A tyrosine on a helix of the target, an SH3 domain-containing protein from Actinomycetes, lies against the aromatic side chains of the starting minibinder. Around it is a mixed surface of rings, acids and arginines. Every structure here is computed, and every statement about binding is inferred from those models, not measured.

Target: MLRNIRAAAAAMTATAVAATGLVLGTAGSAHATGHGEGYYGVWASGVNVRAGGGETCYLYPSAANCPTVQTTVSNPAQVWVYCQEEGAQVVGGNPYWVWVRTASGHRGYMASYYIDNATNWIDGVPDC

Starting binder: MIVLVPFKYKGENYEVEVNLSKFKYDSVEMLRNKITFFVMWKYGIKDKNEVEVIADEEIAKLR

This is the structural model for those sequences.
Amino acid sequence: MLRNIRAAAAAMTATAVAATGLVLGTAGSAHATGHGEGYYGVWASGVNVRAGGGETCYLYPSAANCPTVQTTVSNPAQVWVYCQEEGAQVVGGNPYWVWVRTASGHRGYMASYYIDNATNWIDGVPDC
Amino acid sequence: MIVLVPFKYKGENYEVEVNLSKFKYDSVEMLRNKITFFVMWKYGIKDKNEVEVIADEEIAKLR
């Protein structure tokens, strides 16, 4: 149920990494890879895209907190990745979960581990 | 700290109930972005460009 009111605007940099590009200690942490919010492949088969659990699922995604499997996705499917966040469950050593939209129009959380990307944190995808 | 946060969707004004204590943010801009995704999740909105969250420093400090 939506209710009317008024406006403001801002852009948010969700980068958890500081990048200065300067010589002084510029070697920082390992570089995240990614191309921002957009389509990414899935490298595994039968990956659950989860929902249910209300705000707990949204805030702290995990299989337990998001008990409803909306659909599954399998290589070579692509999903639209809206945002990423630390969830309540580590999968494959990756603590992050992504909120995605599938080609079938389902939206839900999946473990970021299954996104076809070289780093756990996906460069340019906002924090949820 | 539950607050009503205004947003526009397709040019119309709405509001959403947000528990600010459940969000981690260090700027108003970060908060707006998080509420944008929250609104999209809550109301089934597919396109971020259709949502404009209206949160300011007064709202951000209420957590």

The binder's first helix supplies most of the contacts. Its F38 and W41 meet that tyrosine, target Y58, while its F37, M40 and W41 rest on target W99. The following loop reaches target Y82 and R107. Each design makes one or more swaps in the template, the best binder so far.

## Design 1: F37N/F38Y/K46D

On the binder helix, F37 packs on target Y82, C83, W99 and P126, and F38 on E55 and Y58. In the loop, K46 makes a backbone hydrogen bond to Y82. The triple swap is predicted to perform better than the start and becomes the template.

The pose shifts. N37 packs only on C83, Y38 adds a hydrogen bond to E55, and D46 packs on R101 and forms a salt bridge with R107. Binder M40 loses W99, and I45 loses its backbone bond to R107. The new polar pairings plausibly outweigh the lost packing, but no single swap can take the credit.

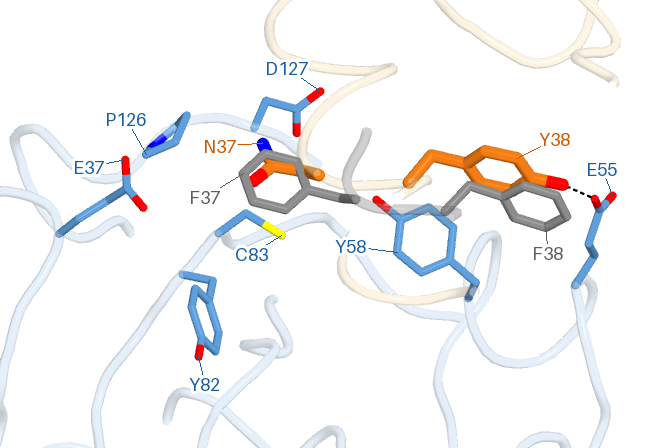
F37N and F38Y near target E55, Y58, Y82 and C83, with old side chains gray, new ones orange and target residues blue. Only one of the repeated predictions is pictured each time, with dashes for its possible hydrogen bonds; the text counts only contacts that most of the models share.

## Design 2: K42L

Helix residue K42 packs on target M12. Compared with the template, K42L is predicted to be far weaker. No reliable pose emerges. Leucine would ordinarily suit a methionine neighbor, so this contact does not explain the loss.

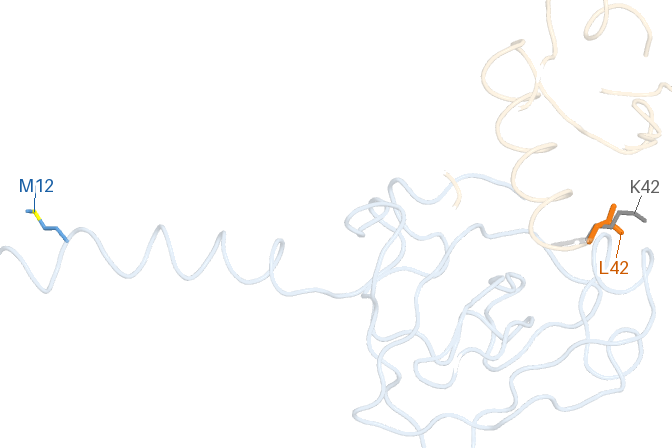
K42L beside target M12.

## Design 3: N37D/I45R/D46K

Binder N37 packs on target C83, I45 grazes Y82 and R107, and D46 pairs with R107. With these swaps, the target is expected to find the binder a much looser partner. The model cannot place it confidently. Positive charges facing R101 and R107 are a likely problem, though N37D may also contribute.

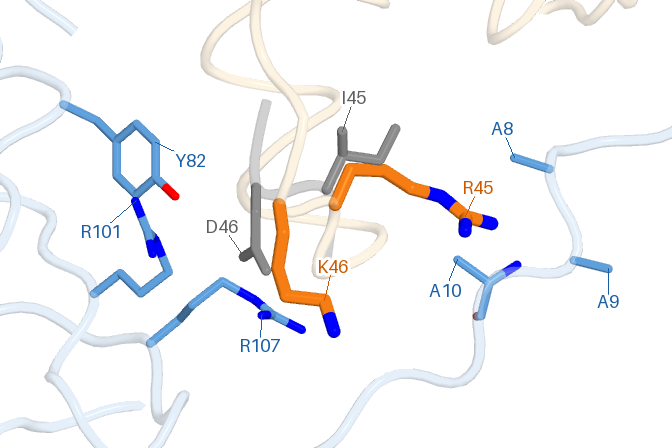
D46K and I45R, laid onto the earlier pose, near target Y82, R101 and R107.

## Design 4: G44R

G44, just past the binder helix, makes a backbone hydrogen bond to target R107. Modelled in complex, G44R seems a stronger binder and is carried forward. The pose moves, R44 only brushes R107, and binder Y38 loses its backbone bond to Y58. These contacts offer no clear reason for the gain.

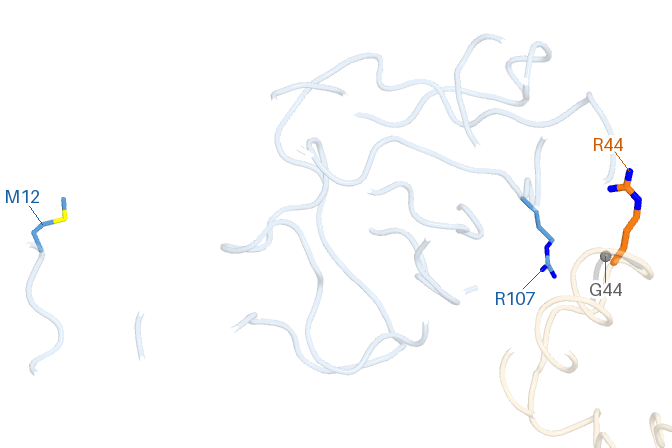
G44R with target M12 and R107.

## Design 5: D46E

Binder D46 now forms salt bridges with target R101 and R107 and keeps its backbone bond to Y82. Following D46E, predicted binding is worse than the template's. E46 hardly reaches those residues, and binder K34 loses its salt bridge to D127. The charge is unchanged, so the longer side chain probably fits this spot poorly.

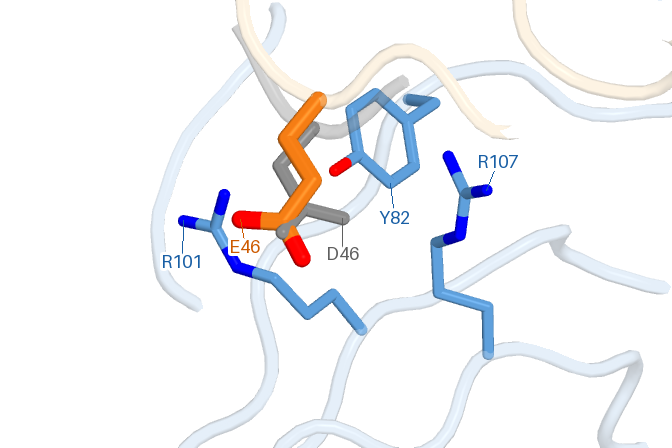
D46E with target Y82, R101 and R107.

## Design 6: F23I

F23, in a binder loop, packs on target L59. The F23I form performs far worse than the template in the prediction. I23 makes no lasting contact, the pose shifts, and neighboring K22 also leaves L59. Binder N37 loses a backbone bond to Y58, and D46 trades its backbone bond to Y82 for another hydrogen bond. A shorter, branched side chain may be unable to replace the ring's reach.

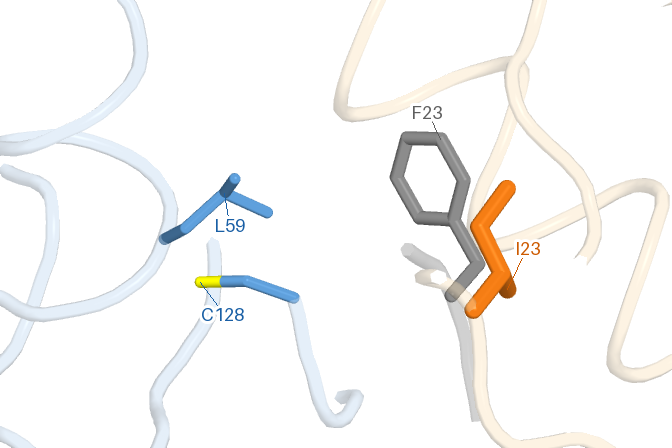
F23I with target L59 and C128.

## Design 7: Y38M

Binder Y38 packs on target E55 and Y58 and hydrogen-bonds to E55. Against the template, Y38M is computed to be far weaker. Its placement is uncertain. Methionine offers neither a flat ring nor a hydroxyl, and both may matter here.

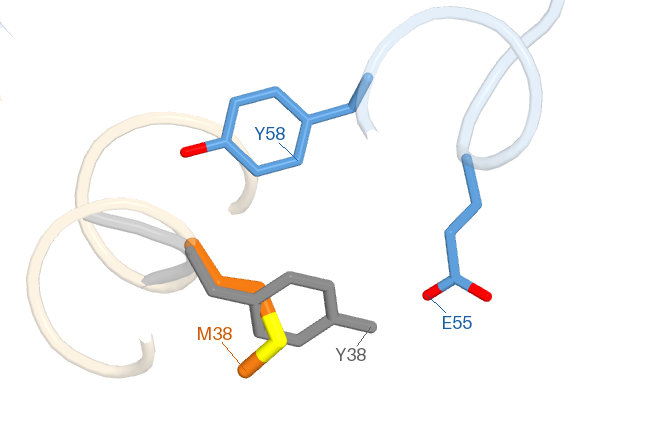
Y38M, laid onto the earlier pose, beside target E55 and Y58.

## Design 8: Y38W

This swap puts a larger ring at the same position against target E55 and Y58. The target is predicted to find Y38W a looser partner. W38 still packs on Y58 but loses E55, while binder R44 gains packing on R107. An aromatic ring seems enough to keep a pose, without replacing tyrosine's bond to the acid.

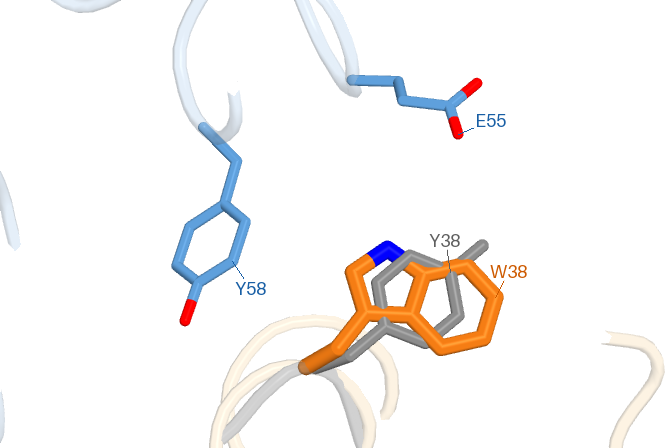
Y38W with target E55 and Y58, the old binder laid onto the new pose.

## Design 9: Y38V

Valine now replaces the binder tyrosine on target E55 and Y58. In the model, Y38V appears to be a much weaker binder. It finds no dependable pose. Valine is short and favors helices poorly, and like methionine it lacks the ring and hydroxyl.

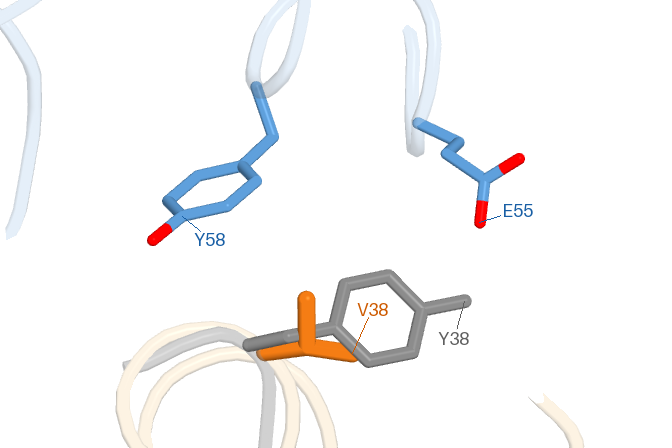
Y38V, laid onto the earlier pose, beside target E55 and Y58.

## Design 10: K22Q/Y38F/D46E

Binder K22 packs on target L59, Y38 bonds to E55, and D46 pairs with R101 and R107. After these swaps, the target is expected to be bound far less well. The complex is not confidently resolved. D46E is already unfavorable alone, so the cost of removing Y38's hydroxyl or changing K22 cannot be separated out.

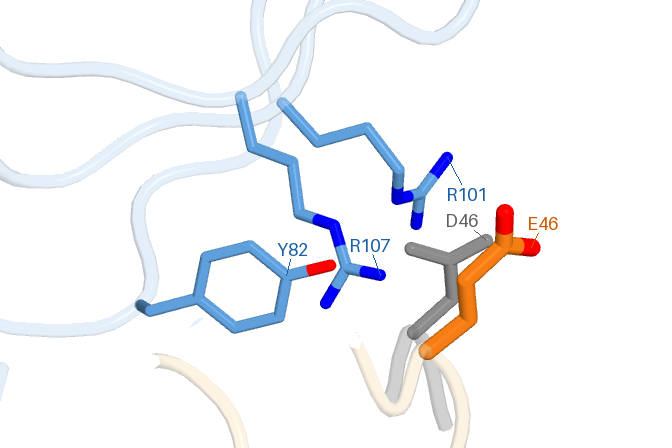
The D46E swap of this design, with target Y82, R101 and R107.

## Design 11: K22G

Here only K22, the binder loop residue on target L59, changes. The K22G form is predicted to perform far worse than the template. No trustworthy pose results. Glycine removes the aliphatic stem that can pack on leucine, and it may also loosen the loop.

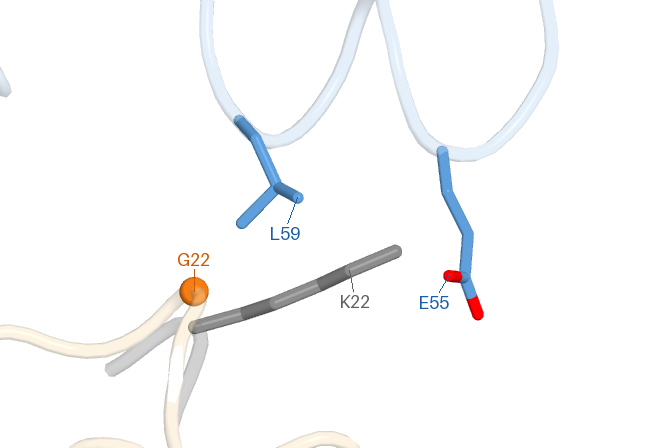
K22G near target E55 and L59.

## Design 12: R44Y

Binder R44 makes only glancing contact with target R107. Relative to the template, R44Y comes out weaker in the prediction. Yet Y44 packs on R107, and binder M40 and W41 gain backbone bonds to it. The added contacts do not account for the result.

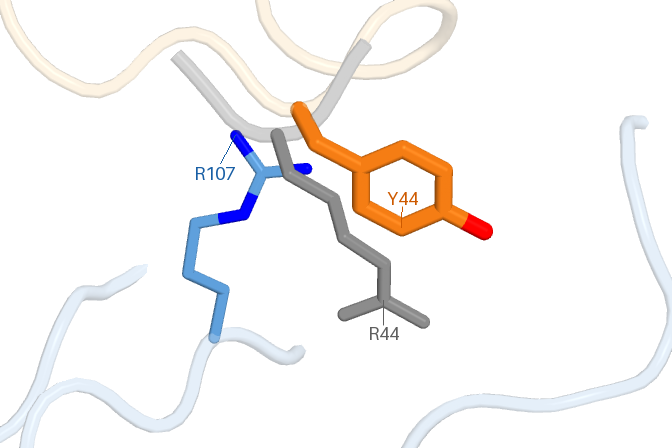
R44Y beside target R107.

## Design 13: K34L

On the binder helix, K34 packs on target D127 and C128 and forms a salt bridge with D127. K34L is expected to make a far looser partner. The model settles on no clear pose. This acidic end of the target probably needs a positive charge opposite it.

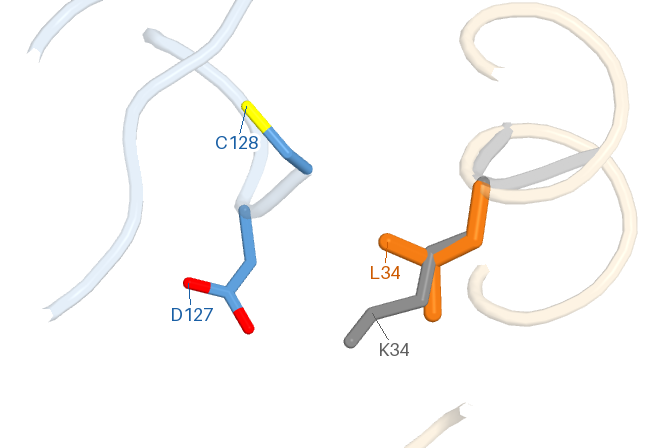
K34L, laid onto the earlier pose, near target D127 and C128.

## Design 14: R44Q

Glutamine replaces binder R44, which skims target R107. The modelled R44Q variant seems a weaker binder. Q44 packs on R107 and hydrogen-bonds to it through both backbone and side chain, while the backbone bond to Y58 passes from binder N37 to Y38. Again, closer contact with R107 goes unrewarded, for no evident reason.

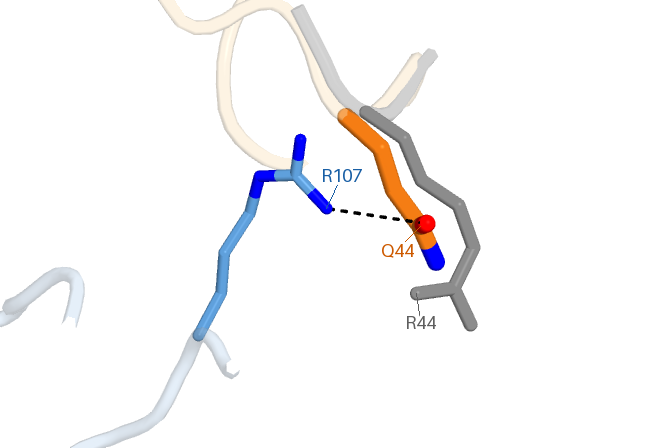
R44Q beside target R107.

## Design 15: K34R

This swap keeps the charge of binder K34, which pairs with target D127 and packs on C128. Following K34R, the target is predicted to be bound better, and this becomes the template.

The pose shifts. R34 still packs on D127 and C128, but its salt bridge goes to E85. Binder N37 gains a hydrogen bond to the D127 backbone. Arginine's longer reach likely lets it engage E85 while staying against the target's tail.

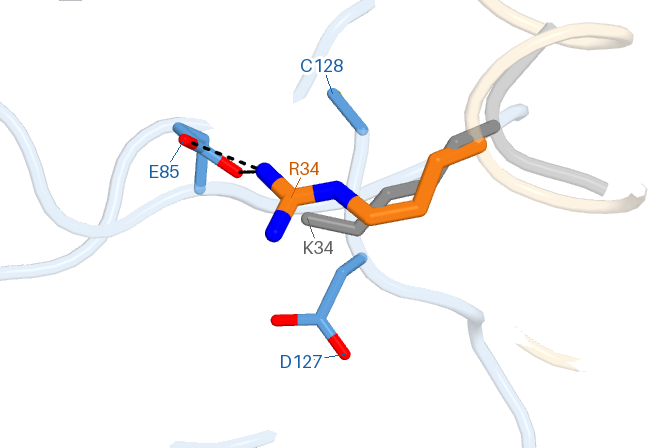
K34R with target E85, D127 and C128.

## Design 16: R44G

In this template, binder R44 makes a backbone bond to target R107, with their like charges close together. The R44G form is predicted to perform on a par with the template, so R44 stays. The pose shifts, G44 keeps the backbone bond, and binder D46 gains packing on R101. Arginine's earlier advantage apparently depends on the rest of the design.

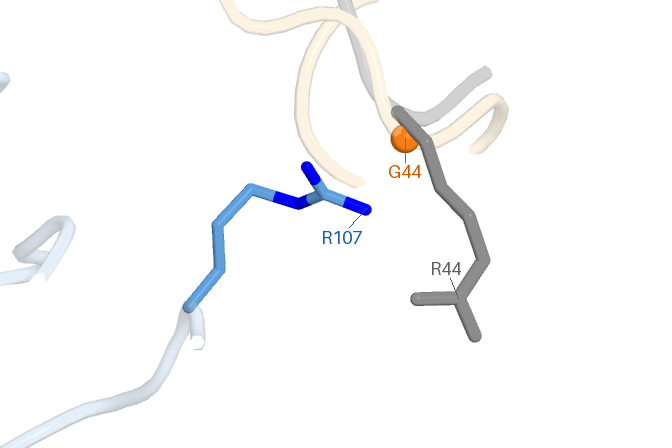
R44G beside target R107.

## Design 17: N37Y

Binder N37 packs on target C83 and hydrogen-bonds to the D127 backbone, while its own backbone bonds to Y58. Set against the template, N37Y is computed to be far weaker.

Y37 packs on target E37, Y82, C83 and P126 and hydrogen-bonds to target E37 and the Y82 backbone. However, the pose shifts, the bond to D127 disappears, and binder R34 stops packing on D127. New bonds from binder K22 to E55 and R34 to C128 do not compensate. The bulky ring may displace the helix from a better seat.

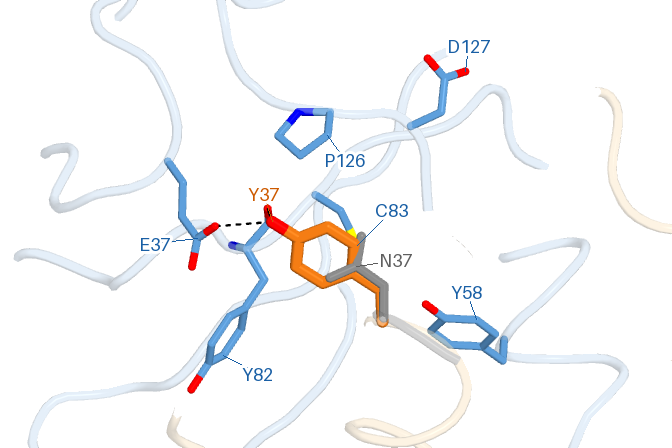
N37Y with target E37, Y82, C83, P126 and D127, the old binder laid onto the new pose.

## The resulting binder

The best overall is design 15, carrying K34R/F37N/F38Y/G44R/K46D. It is predicted to bind far better than the start, with a confidently modelled interface.

Final binder: MIVLVPFKYKGENYEVEVNLSKFKYDSVEMLRNRITNYVMWKYRIDDKNEVEVIADEEIAKLR

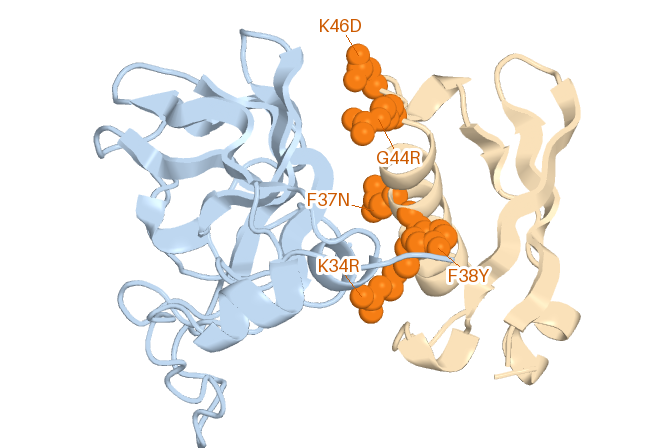
The final complex, with the target pale blue, the binder pale orange and the side chains that differ from the start as orange spheres.

## What this target wants

The predictions favor a binder helix with tyrosine at 38 against target E55 and Y58, and a positive residue at 34, preferably arginine, toward E85 and D127. At 37, a small polar asparagine is preferred to tyrosine. W41 packs on target Y58 and W99 and M40 on Y82, although neither is varied here.

In the binder loops, the models favor aspartate at 46 for target R101 and R107, and keeping K22 and F23 on L59. Position 44 can be arginine or glycine in the final setting, and the untested K48 pairs with target E37.

The predictions argue against leucine at 34 or 42, glycine at 22, isoleucine at 23, glutamate at 46, and methionine, valine or tryptophan at 38. They also disfavor tyrosine or glutamine at 44 and tyrosine at 37, where extra contacts come with weaker predicted binding.